# Mutating a minibinder against a DUF7053 domain-containing protein

The target was a DUF7053 domain-containing protein from Sordariomycetes.

Target sequence: MSFLTNTQHLLHRTPLPSCTTLGSAVSMLQDHSFFFECNPHTVSFSLLDSPPSTTPPDPPLPSSISPVNPTQSYTATDVVHTLPAGLWDSKVISTYEFTDLERGVLVRIRSPMGIVMDTVWTIQSEGDGLVLVEDITIRCSRLLIGVVKGTCEDGWGPIHEKMVGRLKRELEGEVV

Starting binder: DTFLEELFEEFEELLEDLIEELEDNEFLRFFIRRFLKVLKKYFKDGKPDDDDDEDRFLRFMQKEMKKFYKLAFGVPNQ

Co-folded model of the target and the binder:
């Protein structure tokens, strides 16, 4: 039988370096292998030939989302070192579905214990600059929602820093 | 009590899903199964005044689930 799921929304915003172009920032978000590189725990990923079956079916994309490419699905393995020197490692196997958007990317992540996260990454204009916006919808058991939310809140800053760092290096390399 | 029964069923199924995810950790799998057995006996034998604090029981199960999840998976986005 289906279980009750709880839904939580999170929003993270990061100003981008000055002079960053929309094209450069969008290309970064659509670089799927770089997306995996931003997660320090991911040790491997591979493209799937077909999307995994889902039960129940995924909800449709909101009408405001404009896909520009077919969805590509990956499996990814994360390793977390629970004890020092590799004495105890935890493995997490998740699926990632990337759907490129006109100004970003939608990533649907399915993790163990029935956790589904829809992350919409967009580049938006604010004033004279660009802002990276990460809009997360978490769907999981009410028994898990707290730990999943906490994990996202602890983890988003370093990920955004890596994205900003790449854009800065691109700008500095062009100047030099 | 339908709320408590549904909550316990949800908790049990999540822990069984967790056990399935722990192929390489027989020690933790055994500990989780033992915990479930003890908890089932507690509910079967009847609790003194469990009837009025559904929120406290929900918070207890969330706290225990958080502990097991962190032991099993650490911080997946860290």
């Amino acid at each position: 039988m289906s279980f009750l799921t709880n839904t939580q929304h999170l929003l993270h915003r990061t100003p981008l370096p000055s002079c960053t172009t929309l094209g450069s920032a969008v290309s970064m978000l659509q670089d799927h292998s770089f997306f995996f590189e931003c997660n320090p725990h991911t040790v491997s990923f591979s493209l799937l030939d077909s999307p995994p079956s889902t039960t129940p079916p995924d909800p449709p994309l909101p009408s405001s989302i404009s896909p520009v490419n077919p969805t590509q699905s990956y499996t990814a393995t994360d390793v977390v070192h629970t004890l020092p020197a590799g004495l105890w490692d935890s493995k997490v196997i998740s699926t990632y579905e990337f759907t490129d958007l006109e100004r970003g990317v939608l990533v649907r992540i399915r993790s163990p214990m029935g956790i589904v996260m829809d992350t919409v990454w967009t580049i938006q204009s604010e004033g004279d600059g660009l802002v990276l916006v990460e809009d997360i919808t978490i769907r999981c058991s009410r028994l898990l929602i707290g730990v999943v939310k906490g994990t996202c809140e602890d983890g988003w800053g370093p990920i955004h820093e890596k994205m900003v760092g790449r854009l800065k290096r691109e700008l500095e390399g062009e100047v030099v | 009590d339908t709320f408590l029964e549904e909550l316990f069923e949800e908790f049990e199924e999540l822990l069984e899903d967790l056990i399935e995810e722990l192929e390489d950790n027989e020690f933790l799998r055994f500990f989780i199964r033992r915990f479930l057995k003890v908890l089932k006996k507690y509910f079967k034998d009847g609790k003194p005044d469990d009837d009025d604090d559904e929120d406290r029981f929900l918070r207890f199960m969330q706290k225990e689930m958080k502990k097991f999840y962190k032991l099993a998976f650490g911080v997946p986005n860290q």

Nothing was tested at the bench, so every structure and binding effect here is a model's prediction.

## E10K and K70Y

The E10K and K70Y mutations seemed to hurt predicted binding. In binder helix 1, E10 had formed a salt bridge with target R142 and a hydrogen bond to S141. Lysine lost both and placed a positive charge near the arginine, a plausible cause. In helix 3, Y70 lay against target V147 just as K70 had. The starting design remained the current lead.

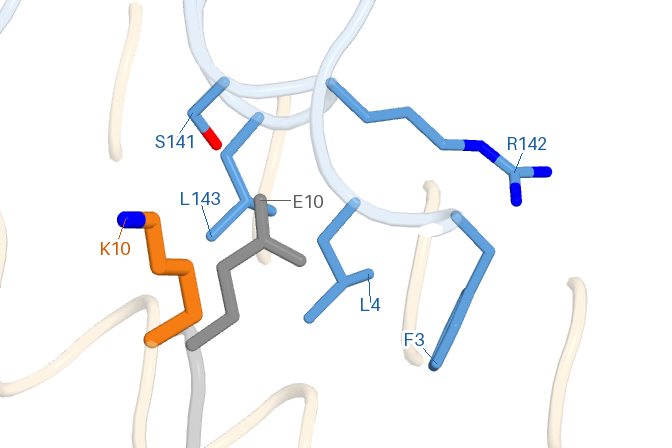
E10K near target S141, R142 and L143, with the old side chain gray, the new one orange and target residues blue. Dashes in these pictures mark polar contacts in a single prediction; the discussion ignores those that don't recur across predictions.

## L18Y, E21L and Q78T

Once L18Y, E21L and Q78T were made, the modelled interaction was badly undermined. Binder positions 18 and 21 still met target M113 and P112, while the tail lost only a glancing contact with target D154. The pose shifted, though, and binder L14 left target S141. Tyrosine may have been too bulky at 18, but no mutation was isolated.

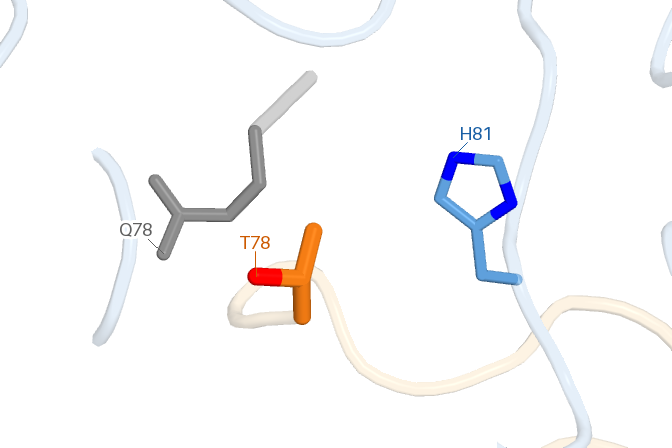
Q78T near target H81, with the old binder laid onto the new pose.

## N25Y and Q62E

For this binder, N25Y with Q62E greatly hindered predicted binding. Q62, in helix 3, had hydrogen-bonded to the backbone of target R142. Glutamate kept the neighboring L143 contact but lost that bond, perhaps because it lacks glutamine's amide donor. In the binder's loop, Y25 gave up N25's contact with target W88, and the pose moved.

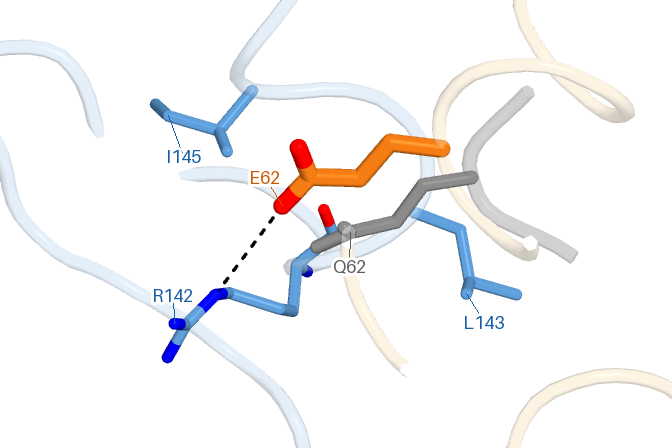
Q62E beside target R142, L143 and I145.

## L14N, N77P and Q78K

Against the current lead, L14N, N77P and Q78K likely lost heavily on predicted binding. Binder L14 had nestled among target M113, S141, L143 and L144, whereas asparagine reached only M113. The tail positions had hardly engaged the target, so the likeliest cause was a polar amide in a largely greasy site.

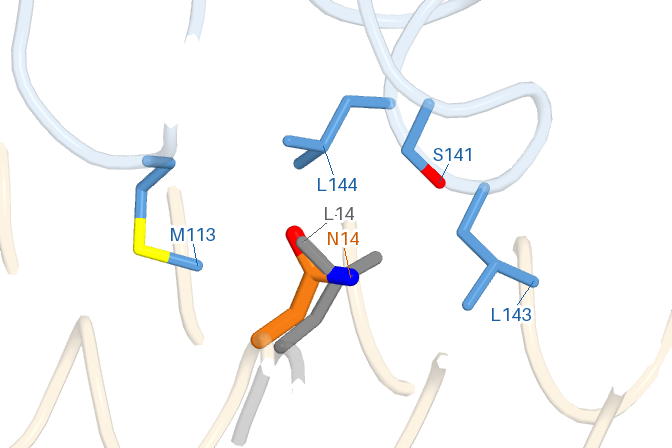
L14N among target M113, S141, L143 and L144.

## E13R, Q62N and Y69Q

The expected effect of E13R, Q62N and Y69Q on affinity was severely detrimental. The model could not place this candidate reliably, leaving no new contacts to read. Binder E13 had had no lasting contact, but shortening Q62 may have broken its bond to target R142. Y69Q also removed a ring that had covered target I115, L144 and V147.

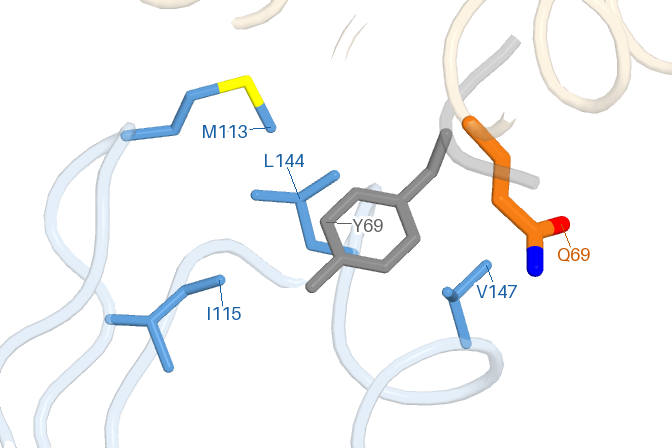
Y69Q with target M113, I115, L144 and V147.

## F3N, G74V and P76Q

The F3N, G74V and P76Q mutations appeared to weaken modelled binding. Binder F3 had grazed target R142 and P76 had rested on target T151, and neither replacement held a contact. V74 only brushed the target. The pose shifted and binder V75 settled against target H41 and V80, evidently without making up the difference.

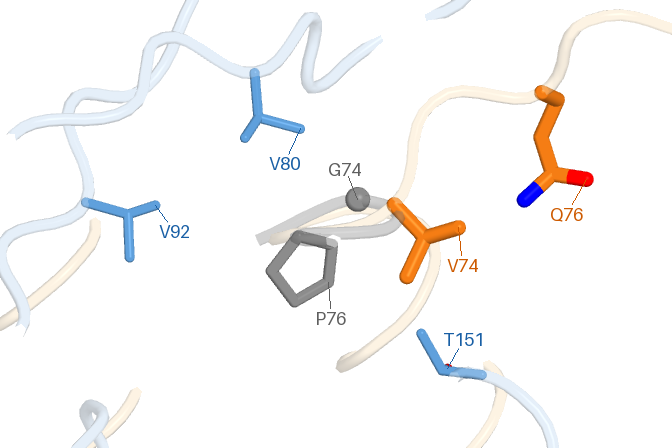
G74V and P76Q near target V80, V92 and T151.

## Y69I, N77H and Q78T

With Y69I, N77H and Q78T in place, the predicted interaction was undermined. Binder I69 kept target V147 and reached M113, but lost I115 and L144. H77 found target P84, while T78 made no lasting contact. The pose moved and binder E10 lost its salt bridge. Hydrophobicity alone may not have replaced the tyrosine's shape.

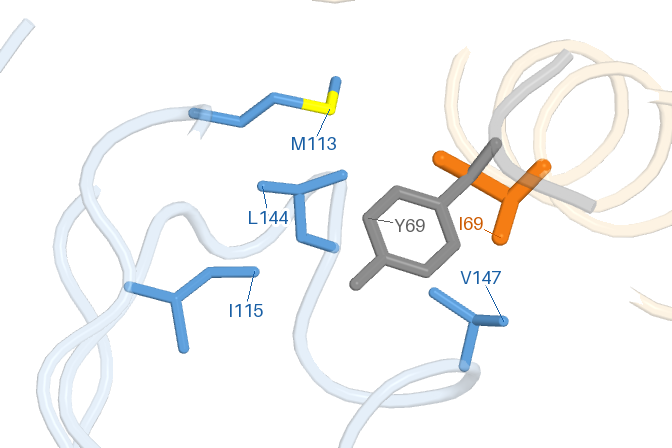
Y69I with target M113, I115, L144 and V147.

## E21S, V75S and P76S

E21S, V75S and P76S together helped predicted binding. Binder S21 stayed against target P112, S75 skimmed H41, and S76 let go of T151. Elsewhere, binder D17 gained a hydrogen bond to the target M113 backbone, and N25 replaced A72 in bonding to target S90. A smaller, uncharged residue at 21 may have let helix 1 sit better, though the serines share the credit. This candidate became the current lead.

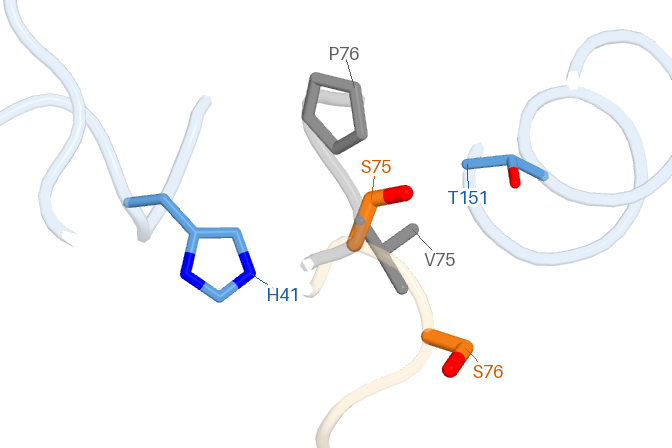
P76S and V75S near target H41 and T151, with the old binder laid onto the new pose.

## L18M and S75R

Compared with the current lead, L18M with S75R likely tied on computed binding. Binder M18 met target M113 as leucine had, consistent with a swap between similarly sized hydrophobes. R75 only skirted target V80, H81 and T82. The bond to target S90 passed back from binder N25 to A72. Neither mutation was kept.

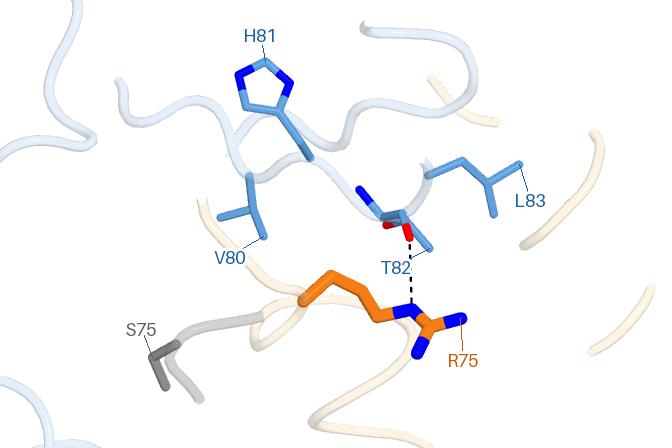
S75R near target V80, H81, T82 and L83, with the old binder laid onto the new pose.

## L58E and M61L

The predicted effect of L58E and M61L on affinity was beneficial. Both sat in binder helix 3 and had only grazed target L143. L61 still did, but E58 formed a salt bridge with target R142. Binder E10 gave up its own bridge and settled against target L4 and S141, while binder F3 leaned on R142. The arginine may have been better served by this arrangement. Both mutations entered the current lead.

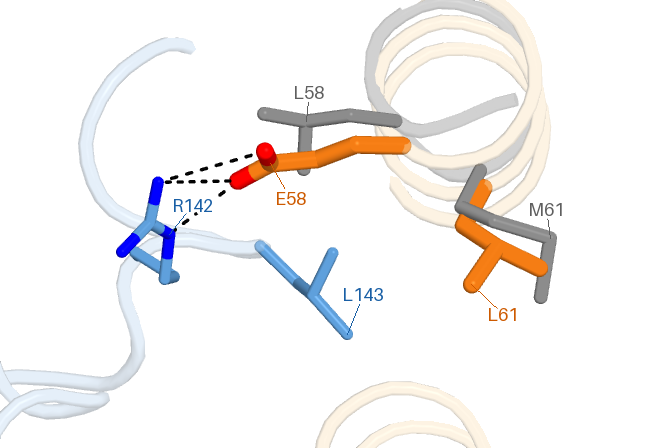
L58E and M61L beside target R142 and L143.

## E10D, L22G and L71F

The E10D, L22G and L71F mutations seemed to hurt predicted binding badly, and no dependable complex emerged. Binder E10 had touched target L4 and L143 while hydrogen-bonding to S141, a reach aspartate may have lacked. Glycine could have loosened the binder's loop at 22, and a larger ring at 71 could have disturbed that residue's backbone bond to target T82.

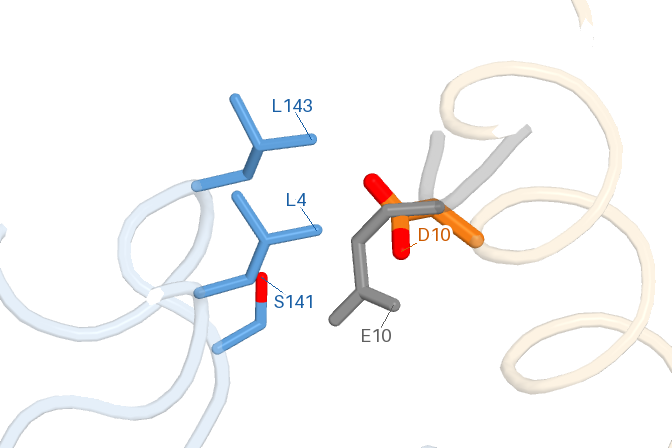
E10D near target L4, S141 and L143, with the variant laid onto the earlier design's pose.

## F27E, L28I and A72V

After F27E, L28I and A72V, the modelled interaction was about as strong as in the current lead. In binder helix 2, F27 and L28 had both lain on target W88. E27 now just brushed target L87, and I28 moved to S90. V72 remained peripheral, as alanine had been. The helix 2 contacts with W88 therefore looked replaceable. The candidate was not kept.

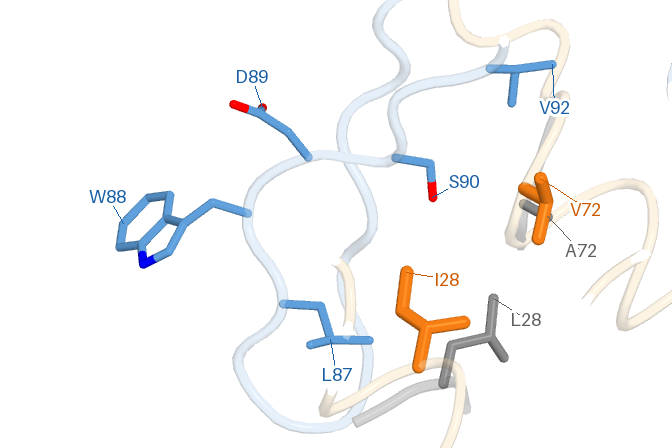
L28I and A72V near target L87, W88, D89, S90 and V92.

## D17S, L61N and A72G

For this binder, D17S, L61N and A72G sharply hindered predicted binding, leaving its placement uncertain. D17 had rested on target M113, while L61 and A72 had made only light contacts. Asparagine and glycine both favor helices less than the residues they replaced, so a weakened helix 3 may have mattered alongside the shorter side chain at 17.

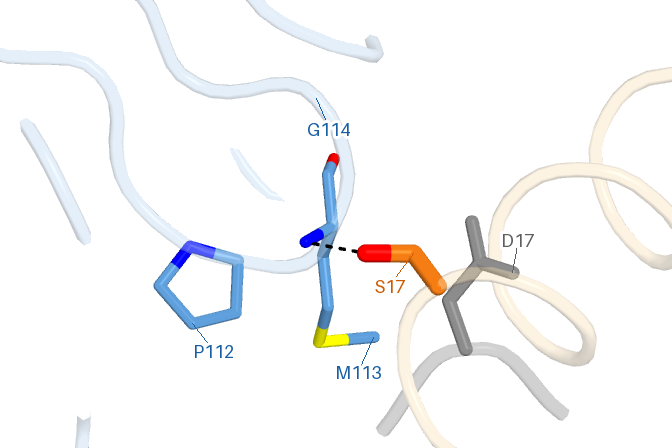
D17S near target P112, M113 and G114.

## L14A, L18V and N25L

Against the current lead, L14A, L18V and N25L likely lost by a wide margin on predicted binding. Binder A14 and V18 both touched target M113, but A14 lost S141, L143 and L144, echoing L14N. L25 kept target W88 but lost the hydrogen bonds to S90 and the D89 backbone. Binder Q62's bond to target R142 also went. An underfilled hydrophobic center and lost polar anchors could both have contributed.

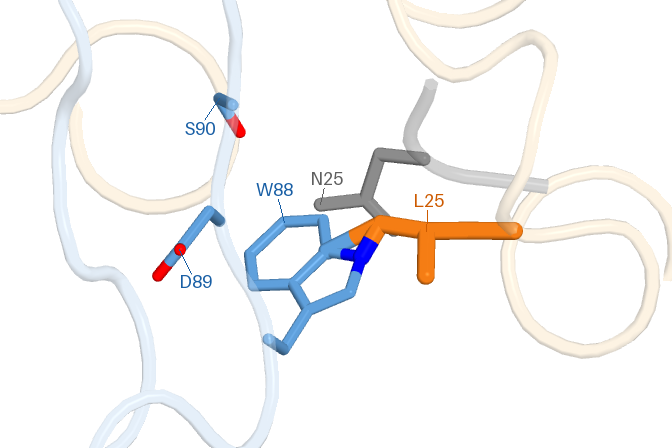
N25L beside target W88, D89 and S90.

## L22Q, F27K and F31E

The expected effect of L22Q, F27K and F31E on affinity was favorable. Binder L22 had merely brushed target S90, whereas Q22 hydrogen-bonded to the backbone of K91, in a target strand. K27 still lay on target W88, as a lysine's long chain can, and position 31 stayed off the interface. Binder N25 lost its bond to S90. The new backbone bond was a plausible, unisolated source of the gain. All three joined the current lead.

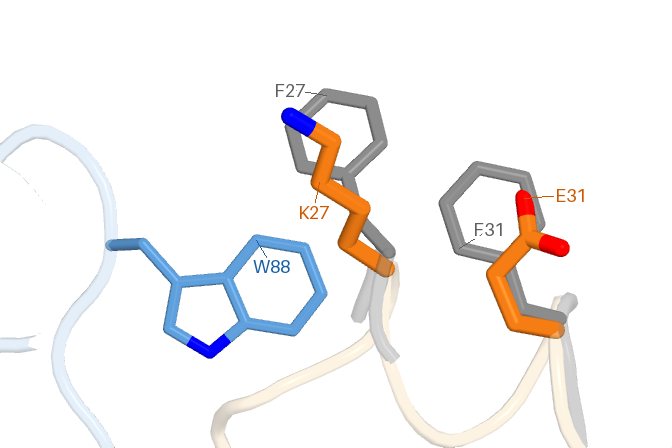
F27K and F31E near target W88.

## F30R and Q78N

The F30R and Q78N mutations seemed to do nothing to predicted binding. Binder position 30, in helix 2, had no lasting target contact as either residue, and the tail lost only a faint touch on target M117. With so little at stake at the interface, the tie made sense. The current lead stood.

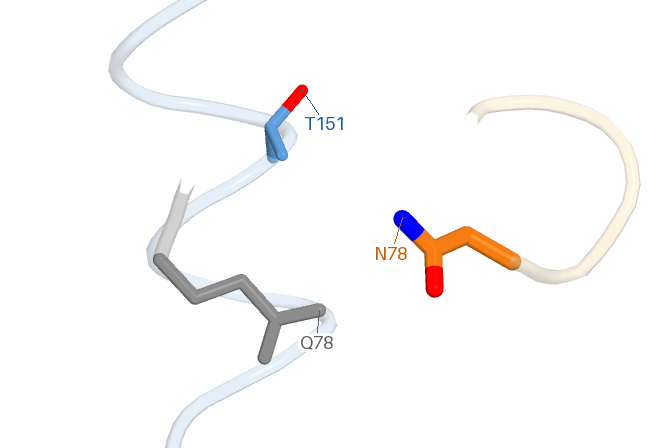
Q78N near target T151, with the old binder laid onto the new pose.

## E6A and L18A

Once E6A and L18A were made, the computed interaction was weakened. Binder E6 had lain against target F3, which alanine only grazed. A18 still touched target M113, presumably with less surface than leucine. Binder M65 and Y69 picked up hydrophobic contacts, but these apparently did not offset trimming helix 1 in two places.

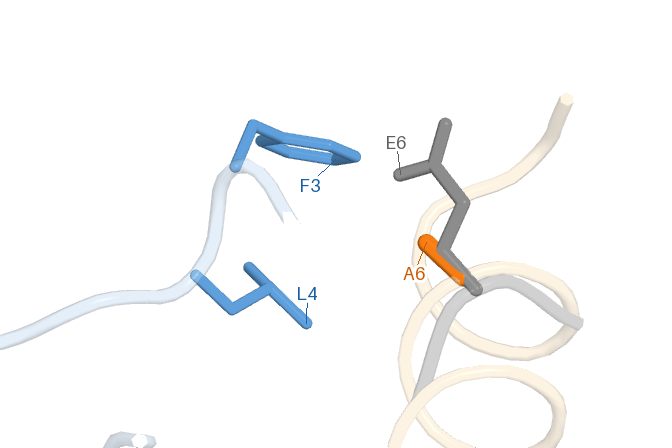
E6A beside target F3 and L4.

## F68A and Q78N

F68A with Q78N was binding-neutral in the model. Neither residue at binder position 68 held a target contact, and N78 again lost the faint touch on target M117. Nearby changes may have balanced out, with target L144 gaining binder Y69 and losing L14. The candidate was not kept.

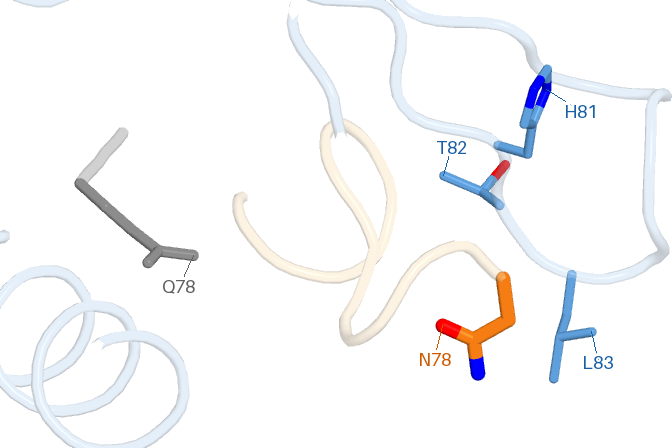
Q78N near target H81, T82 and L83, with the old binder laid onto the new pose.

## The final design

The best design carried E21S, L22Q, F27K, F31E, L58E, M61L, V75S and P76S. Its predicted binding was far better than the starting design's, with a confidently modelled interface.

Final binder: DTFLEELFEEFEELLEDLIESQEDNEKLRFEIRRFLKVLKKYFKDGKPDDDDDEDRFERFLQKEMKKFYKLAFGSSNQ

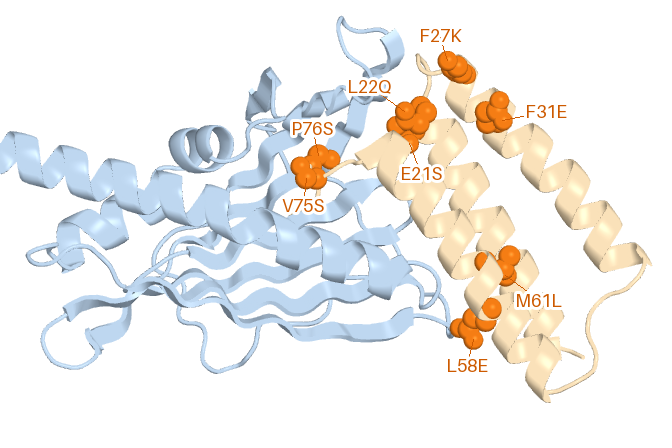
The final complex, with the target pale blue, the binder pale orange and side chains that differ from the start as orange spheres.

## What this target wants

The predictions favored hydrophobic coverage of target M113, L143, L144 and V147 by binder helices 1 and 3. That meant leucine at binder 14, leucine or methionine at 18, and tyrosine at 69, supported by L7, F11, M65 and F73. Mutations always came in groups, so these position-level preferences are inferences.

Around that patch, the model favored polar side chains with the right reach: binder E58 pairing with target R142, E10 bonding to S141, and Q62, D17, Q22 and N25 bonding to the backbones of target R142, M113, K91 and D89, respectively. Serine suited binder 21, while 27, 30, 31, 68 and the tail tolerated changes.

The predictions argued against small or polar residues at binder 14, much smaller or bulkier ones at 18, reversing the charge or shortening the side chain at 10, and replacing the amides at 25 and 62 or the ring at 69.